An antibody Fv against a Brevibacillus antibiotic biosynthesis monooxygenase

We begin on the surface that the antibody covers. It is a largely helical patch of the antibiotic biosynthesis monooxygenase from Brevibacillus, bordered by loops, where arginines stand among alanines, glycines and a tryptophan. All the structures here are computed, and every verdict on binding is a prediction drawn from a modelled interface, with nothing measured.

The target: MLTVFIEYKVKEEQREAYLQEMSRIPQQVAERGGRGYRFYEGLDQPCLFVESFEVEDETVYQAIKAWRTGDRRFAPYLAGGLEKMHVWAFQPVALGRS

The starting antibody: VH: QVQLVQSGAEVKKPGSSVKVSCKASGGNVSYPIASWVRQAPGQGLEWMGGIVLKVGYTNYAQKFQGRVTITADESTSTAYMELSSLRSEDTAVYYCAREVFIYDEDDPDDFEFDVIWGQGTTVTVSS VL: QSALTQPASVSASPGQSITISCTGTSSDVGRLENVSWYQQHPGKAPKLLIFDDSKRPSGVSHRFSGSKSGNTASLTISGLQAEDEADYYCSSDLEPPTVVFGTGTKVTVL

The two are predicted to dock like this:
Amino acid sequence: MLTVFIEYKVKEEQREAYLQEMSRIPQQVAERGGRGYRFYEGLDQPCLFVESFEVEDETVYQAIKAWRTGDRRFAPYLAGGLEKMHVWAFQPVALGRS
Amino acid sequence: QVQLVQSGAEVKKPGSSVKVSCKASGGNVSYPIASWVRQAPGQGLEWMGGIVLKVGYTNYAQKFQGRVTITADESTSTAYMELSSLRSEDTAVYYCAREVFIYDEDDPDDFEFDVIWGQGTTVTVSS
Amino acid sequence: QSALTQPASVSASPGQSITISCTGTSSDVGRLENVSWYQQHPGKAPKLLIFDDSKRPSGVSHRFSGSKSGNTASLTISGLQAEDEADYYCSSDLEPPTVVFGTGTKVTVL
Repeated sequence: MLTVFIEYKVKEEQREAYLQEMSRIPQQVAERGGRGYRFYEGLDQPCLFVESFEVEDETVYQAIKAWRTGDRRFAPYLAGGLEKMHVWAFQPVALGRS
Repeated sequence: QVQLVQSGAEVKKPGSSVKVSCKASGGNVSYPIASWVRQAPGQGLEWMGGIVLKVGYTNYAQKFQGRVTITADESTSTAYMELSSLRSEDTAVYYCAREVFIYDEDDPDDFEFDVIWGQGTTVTVSS
Repeated sequence: QSALTQPASVSASPGQSITISCTGTSSDVGRLENVSWYQQHPGKAPKLLIFDDSKRPSGVSHRFSGSKSGNTASLTISGLQAEDEADYYCSSDLEPPTVVFGTGTKVTVL
């Protein structure tokens, strides 16, 4: 089980249009094997967004990464275009419990 | 200004392999996706496969699965397509194509979109 | 089976308008937000005319327009000129990097 984070900044003038496009993204992530989707905006950085969700394995992660970084629909909304959509996966690390 | 230049024409025997190169050059651009598309004589365009360049993720048309391999070398801005187990039906012109974002040097958030095609590489398969 | 369906040929006289249809299966075109259109002259590589259903890249004449409704996309060429005689292909972007092309339409200027 991996946790995926997707981070990018949206152009300020595009924020509301982008949020309308985003309404379908949780379902599209779920269809591709993501679970527990959450969407955040930076408390100290307006228009900085983070998405998080879990995927079963690296194969699912790489497919979602390819989708999000290769889908040109998102480019007009992003500060710096698709080059600035960052996608990472993290493994859980046990901290001091039996 | 933005160009894709492909390797030269090839004549191959049945059962052999061919590897076609496609070098990108030109201004302040970003290439999210590269595709390989072929066209047999008198026929339409046929997508063979593609690659999401940022991550190296490939997918291939079912017809070519197992015979085609697409790779990219970021250091030379070159993509490659290798087709194995060649048959006479593989005689065609092979094109590379790339989605491009062309950025304004003064404003990197201002860009244009295009799909740029290479000149094509003729591959002839005959005995 | 995965190709998008186009008419094999369309013809008209100079100055007239033509429309080329592109129809997929219900899962291909009915979902597609990124239909593209390409023009190909004999012996040349294709050239992008329309992307994202209706947008033109820089340098493409406003005589070319694209639209999509339901399971059908359309390319309209207005003010037909001799140099418009070519083959025209639609394409649909599926899951990146996957693309499907139409069967192609030969346009003849009478």

Numbering runs sequentially along each chain. Antibody residues are labelled heavy-chain or light-chain, and all others belong to the target.

In the starting model, R72 forms salt bridges with heavy-chain E99 and light-chain D52 and D93, while heavy-chain F101 and F113 rest against it. CDR-H2 covers the helix from Q62 to T69 and reaches the loop around E83, and the light chain meets R24, R32 and W67. We compare each mutant with the baseline, meaning the best design so far.

Mutant 1. We start with heavy-chain F113H/light-chain D52S. Both original residues touch R72, the CDR-H3 phenylalanine by packing and the CDR-L2 aspartate through a salt bridge. Predicted affinity falls sharply, and we keep the starting design. The model finds no reliable pose. Removing both a hydrophobic ring and a negative charge may leave the arginine poorly accommodated, but we cannot separate the two effects.

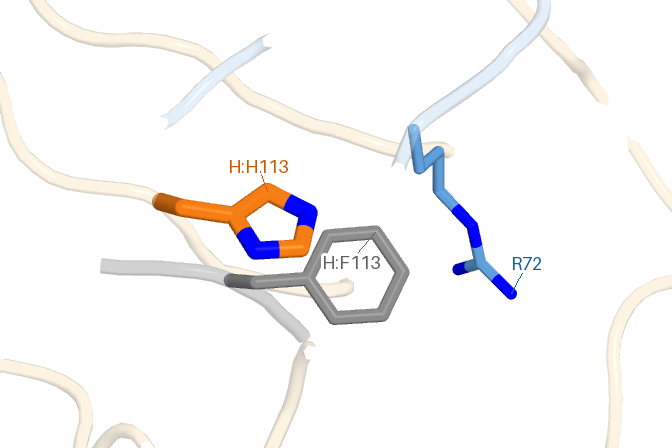
Heavy-chain F113H beside R72, with the old side chain in gray, the new one in orange and target residues in blue. In every panel, a dashed line is a polar contact in that particular model; the text counts only contacts that most of the models share.

Mutant 2. Light-chain N34W replaces a CDR-L1 asparagine that only grazes D71, R72 and R73. Predicted affinity stays about level, so the baseline stands. The tryptophan lies against R73, while heavy-chain D109 loses its contact with A79. A broad ring can suit an arginine, but any gain here seems small or offset.

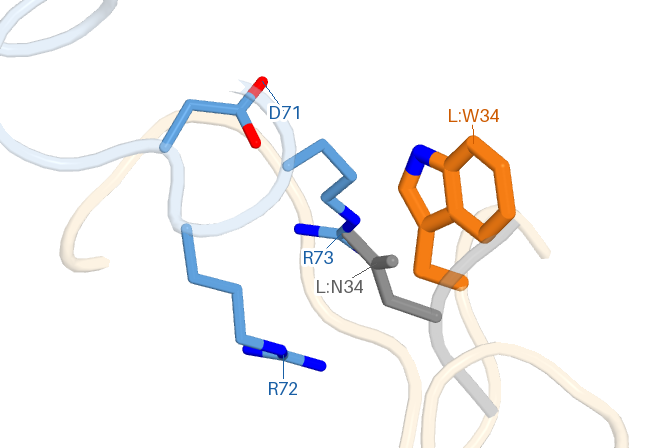
Light-chain N34W with D71, R72 and R73.

Mutant 3. Now take heavy-chain S30K/F113Q. The serine, in CDR-H1, hydrogen-bonds to E83, and the phenylalanine lies against R72. The pair is computed to be very unfavorable and is dropped. We have no trustworthy pose to inspect. Lysine could in principle pair with E83, but it may be too long for this spot, and glutamine offers R72 no aromatic face. Either could be responsible.

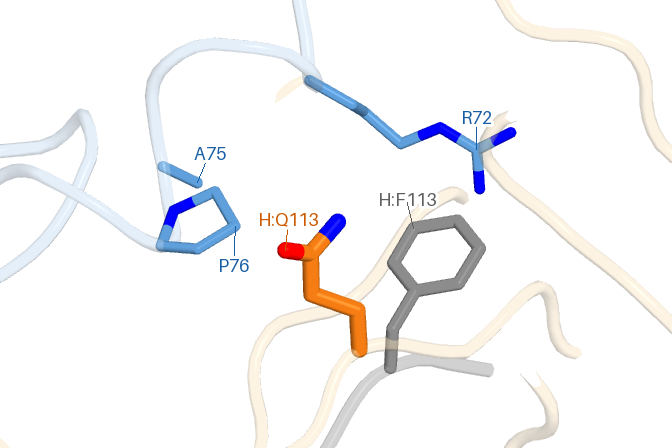
Heavy-chain F113Q near R72, A75 and P76.

Mutant 4. Heavy-chain F111L alters a CDR-H3 phenylalanine that rests on the helical residue A75. This mutant is expected to be a much weaker binder, and the phenylalanine stays. The model cannot place the antibody with confidence. Since leucine is also hydrophobic, the ring's size and flatness probably matter, either for covering A75 or for supporting the loop.

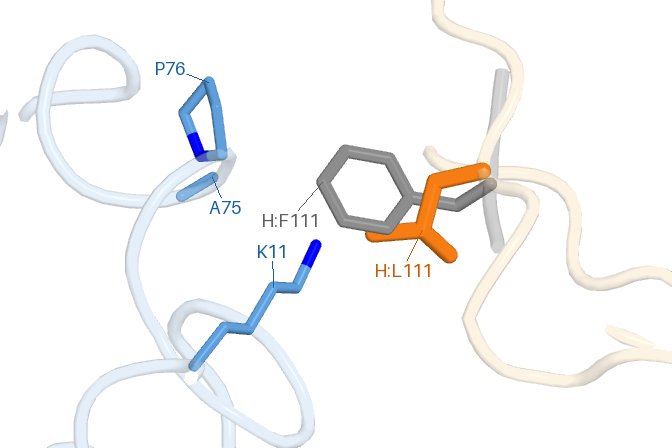
Heavy-chain F111L, laid onto the baseline's pose, with K11, A75 and P76.

Mutant 5. Light-chain E95D shortens an acidic CDR-L3 residue that pairs with R32 and touches W67. Predicted affinity rises, and this becomes the baseline. Aspartate keeps both interactions. Elsewhere, light-chain N34 settles against R73 and heavy-chain D109 leaves A79. The contacts do not clearly explain the gain, though a shorter side chain may give up less freedom in forming the same salt bridge.

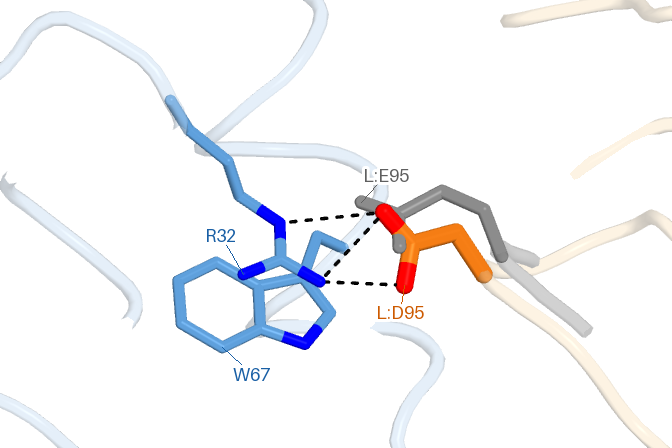
Light-chain E95D beside R32 and W67.

Mutant 6. Over in CDR-H2, heavy-chain Y57M replaces a tyrosine that spans Q62, A63 and A66. The change is computed to be unfavorable, and we leave it behind. Methionine reaches the alanines but misses Q62. Heavy-chain K54 also loses its hydrogen bond to the E83 backbone, although heavy-chain D109 regains A79. A slim, flexible chain probably covers this helix face less well than a ring.

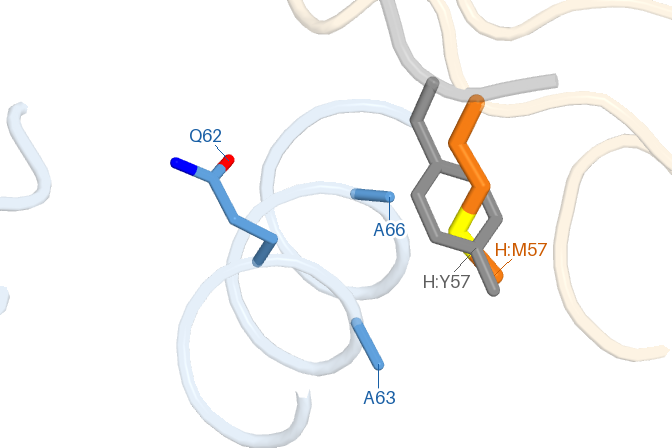
Heavy-chain Y57M with Q62, A63 and A66.

Mutant 7. Heavy-chain Y57Q/D109R changes that same tyrosine along with a CDR-H3 aspartate, which touches K11, hydrogen-bonds to it through its own backbone, and bonds to the backbone of G80. Predicted affinity falls steeply, so neither change is kept. No dependable pose emerges. Glutamine may cover the helix poorly, and arginine may be repelled by K11, but their shares are unknown.

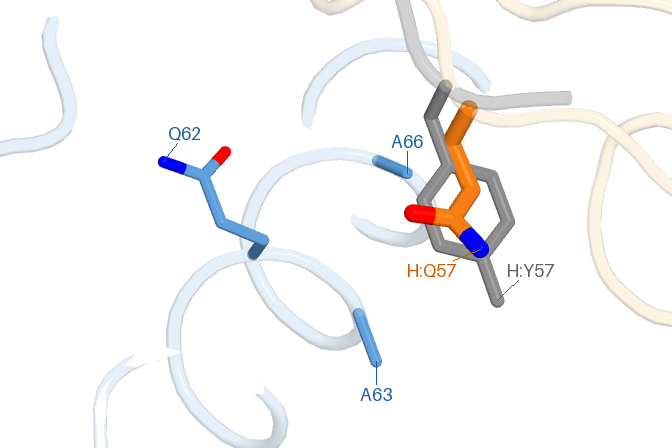
Heavy-chain Y57Q alongside Q62, A63 and A66.

Mutant 8. Light-chain D95R reverses the charge of the residue that pairs with R32 and leans on W67. We get what is expected to be a far weaker binder, and the aspartate remains. The model settles on no convincing arrangement. The likely reason is that an attraction to R32 has become a repulsion.

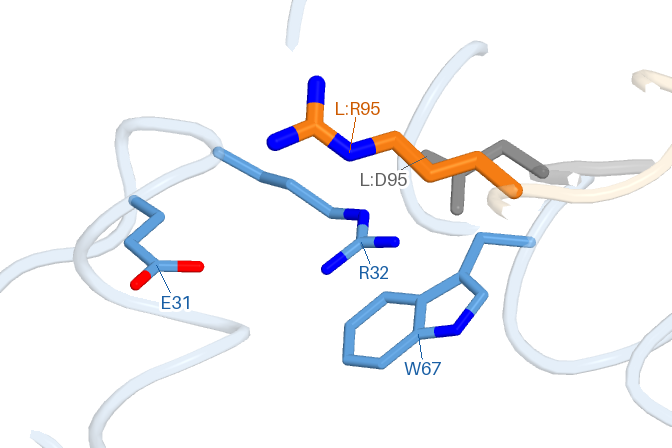
Light-chain D95R near E31, R32 and W67.

Mutant 9. Heavy-chain F113Y adds a hydroxyl to the ring that lies against R72. The change is computed to be roughly neutral, and the baseline is unchanged. Tyrosine packs against the arginine as phenylalanine does, which suggests that the shared ring does the work in this setting.

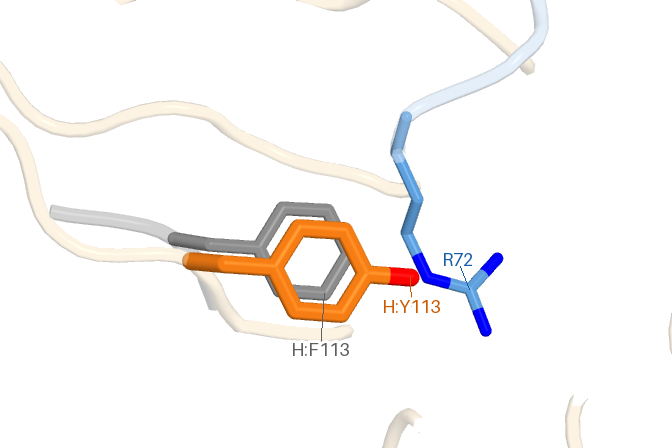
Heavy-chain F113Y next to R72.

Mutant 10. Heavy-chain P32L replaces a CDR-H1 proline that has no consistent contact with the target. This is computed to be favorable, and it joins light-chain E95D in the baseline. Leucine reaches G70, R72 and L82, while heavy-chain V52 and K54 lose their packing against A66 and T69, respectively. The leucine plausibly fills unused space between helix and loop, though removing proline may also let the backbone adjust.

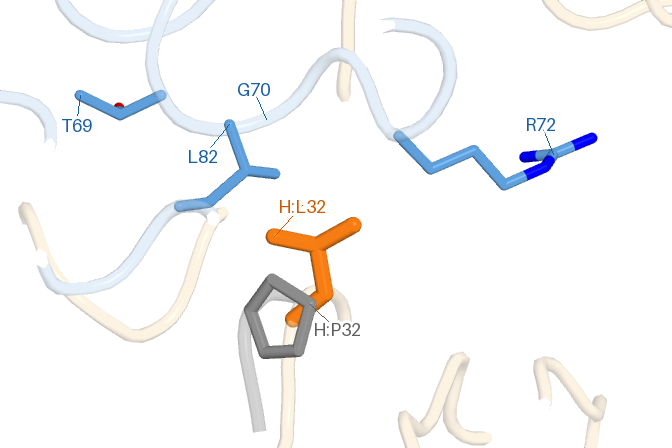
Heavy-chain P32L among T69, G70, R72 and L82.

Mutant 11. Consider heavy-chain D109P/light-chain P96A. The aspartate engages K11 and G80, and the CDR-L3 proline sits against W67 and G70. Predicted affinity falls a long way, and we discard both changes. With no credible pose, we can only reason from chemistry. A new proline could disrupt the hydrogen bonding of CDR-H3, while alanine offers W67 less surface and may loosen CDR-L3.

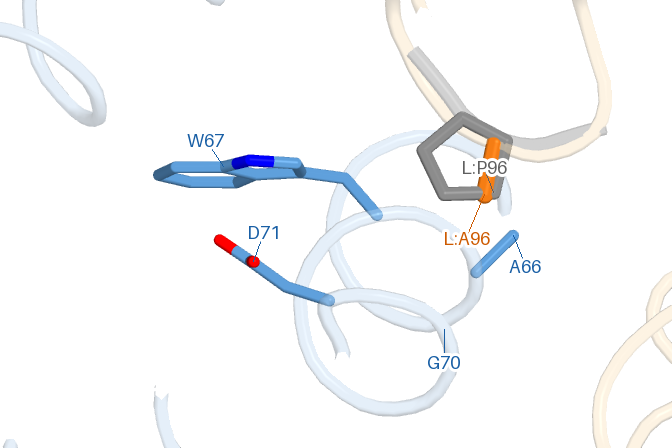
Light-chain P96A with A66, W67, G70 and D71.

Mutant 12. Light-chain P96L puts a larger side chain where proline meets W67 and G70. The result is computed to be strongly unfavorable, so proline stays. Leucine keeps those contacts and adds D71, and heavy-chain V52 returns to A66. However, heavy-chain L32 loses G70 and heavy-chain F101 loses L82. Extra bulk or a less rigid loop may shift the antibody enough to spoil packing elsewhere.

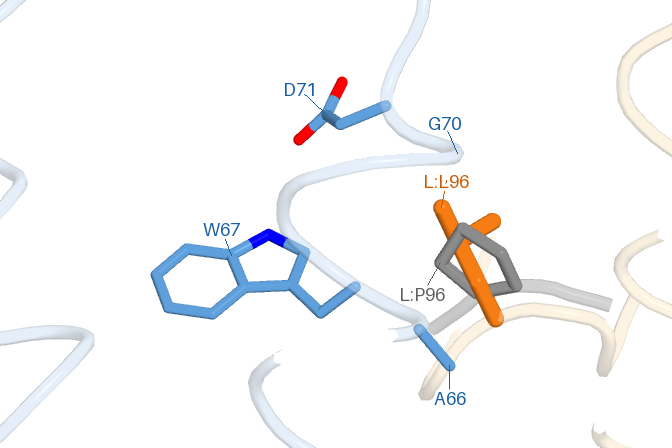
Light-chain P96L beside A66, W67, G70 and D71.

Mutant 13. Light-chain D95W exchanges the acidic partner of R32 for a large aromatic residue. This mutant is expected to be a weaker binder and is set aside. Tryptophan spreads over Q28, R32 and W67, but the salt bridge is gone. Taken with the glutamate and arginine versions, this suggests that a compact negative charge is worth more here than added surface.

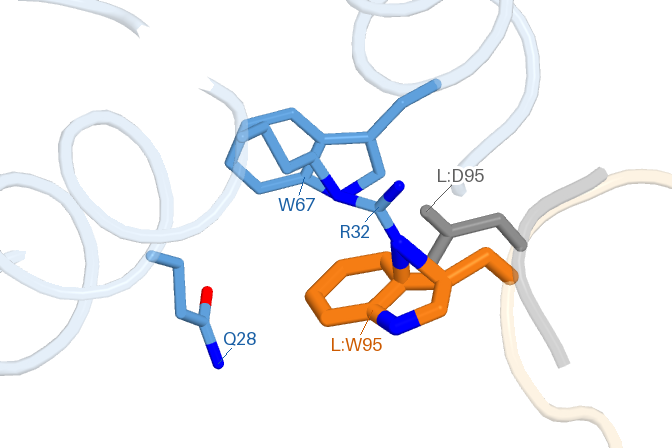
Light-chain D95W with Q28, R32 and W67.

Mutant 14. Heavy-chain V52P alters a CDR-H2 valine that now only brushes A66, T69 and G70. Predicted affinity falls markedly, and we retain valine. The pose is too uncertain to read, and such light contacts hardly explain the loss. Proline restricts the backbone and removes its amide hydrogen, so it may distort the loop that carries the neighboring contact residues.

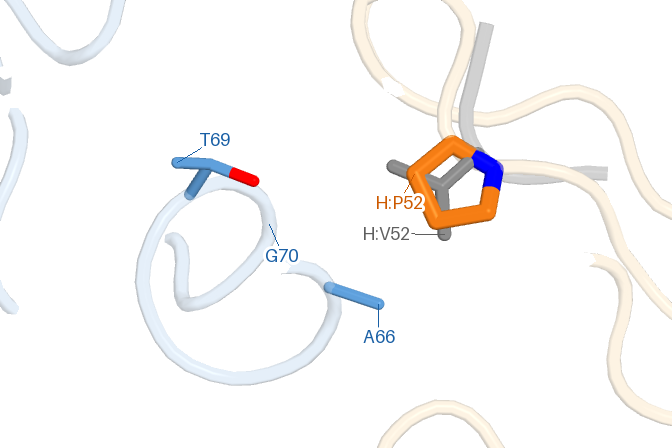
Heavy-chain V52P near A66, T69 and G70.

Mutant 15. Heavy-chain Y57W/F101L changes the tyrosine over Q62, A63 and A66, and the CDR-H3 phenylalanine that touches R72, A75 and L82. Together they are computed to be highly unfavorable, and the baseline holds. Tryptophan keeps the tyrosine's partners, but the new leucine retains only A75, and heavy-chain L32 loses G70. Thinner packing around R72 and L82 is a plausible cause, although neither change is tested alone.

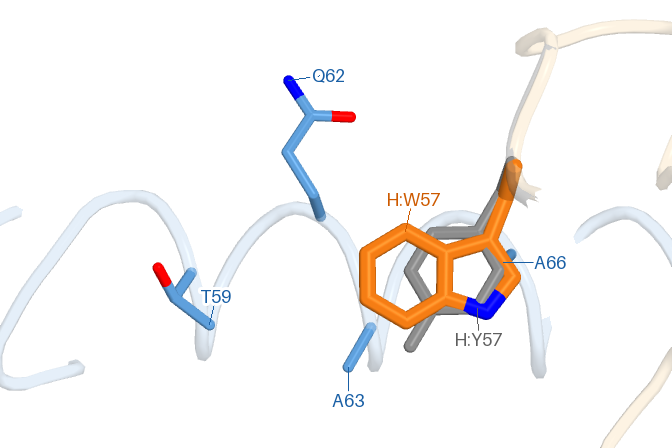
Heavy-chain Y57W with T59, Q62, A63 and A66.

Mutant 16. In heavy-chain K54R/F113Y, the CDR-H2 lysine being replaced has by now only a glancing contact with E83, and the phenylalanine rests on R72. Predicted affinity rises, and both changes enter the baseline. Arginine hydrogen-bonds to the backbones of L82 and M85 and lies along E83, while tyrosine keeps its packing and adds a hydrogen bond to R72. The tyrosine's neutral showing in mutant 9 hints that arginine, with its multiple donors, drives the gain. But that was a different baseline, without the tyrosine's hydrogen bond, so the credit stays with the pair.

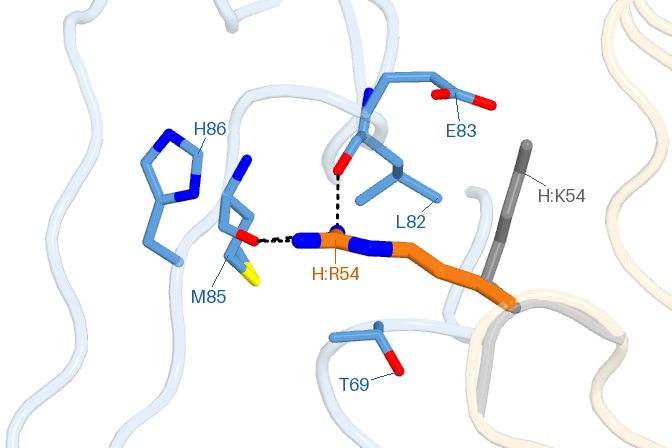
Heavy-chain K54R with T69, L82, E83, M85 and H86.

Mutant 17. Heavy-chain R54F/Y113F puts phenylalanine in place of both the arginine bonded to L82 and M85 and the tyrosine bonded to R72. The mutant is expected to be a much weaker binder, and we keep the baseline. The first ring touches L82 and E83, and the second still meets R72, but neither side chain can make the former hydrogen bonds. Light-chain E33 also loses its salt bridge to R24. Packing alone apparently cannot replace these polar interactions.

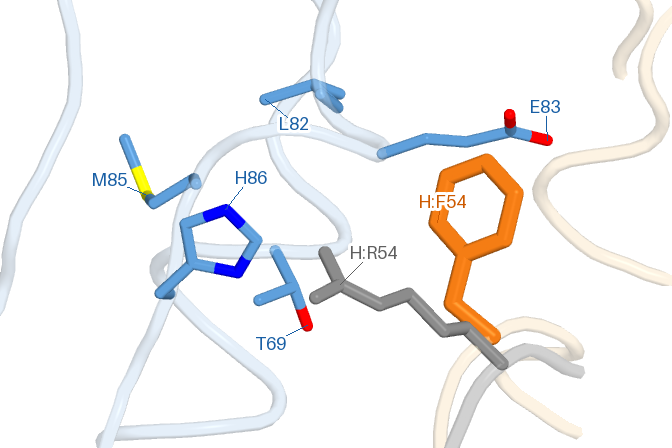
Heavy-chain R54F beside T69, L82, E83, M85 and H86.

The best design overall is therefore mutant 16, which carries heavy-chain P32L/K54R/F113Y and light-chain E95D. It is expected to be a far stronger binder than the starting antibody, although its modelled interface is only moderately confident.

Its sequence: VH: QVQLVQSGAEVKKPGSSVKVSCKASGGNVSYLIASWVRQAPGQGLEWMGGIVLRVGYTNYAQKFQGRVTITADESTSTAYMELSSLRSEDTAVYYCAREVFIYDEDDPDDFEYDVIWGQGTTVTVSS VL: QSALTQPASVSASPGQSITISCTGTSSDVGRLENVSWYQQHPGKAPKLLIFDDSKRPSGVSHRFSGSKSGNTASLTISGLQAEDEADYYCSSDLDPPTVVFGTGTKVTVL

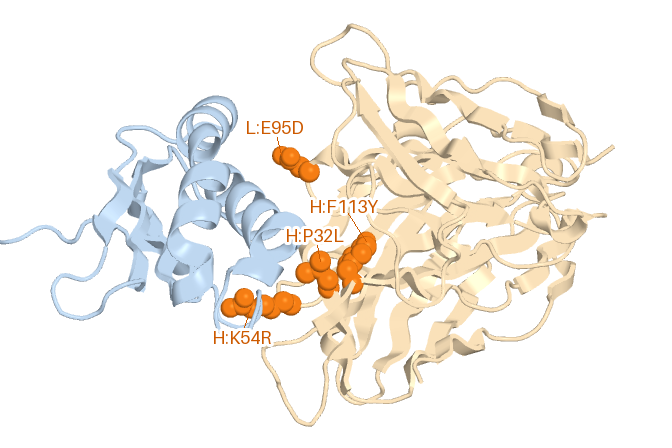
The whole final complex, with the target in pale blue, the antibody in pale orange and side chains that differ from the start as orange spheres.

So what does this target want? The predictions favor surrounding R72 with both charge and packing: acids at heavy-chain 99 and light-chain 52 and 93, aromatic rings at heavy-chain 101 and 113, and a leucine at heavy-chain 32 that also reaches G70 and L82. Over the helical alanines, they favor tyrosine at heavy-chain 57 and phenylalanine at heavy-chain 111. Arginine at heavy-chain 54, favored together with tyrosine at heavy-chain 113, supplies hydrogen bonds to the target's loop backbone. Near R32 and W67, the preference is for aspartate at light-chain 95 and proline at light-chain 96. Heavy-chain S30 and D109 add hydrogen bonds to the loops, though their separate worth is untested.

The predictions argue against placing a positive charge opposite R32, trading salt bridges or hydrogen bonds for hydrophobic bulk, and swapping the contact rings for nonaromatic side chains. They also disfavor adding proline at heavy-chain 52 or removing it from light-chain 96, where the shape of the loop may matter as much as what the side chain touches.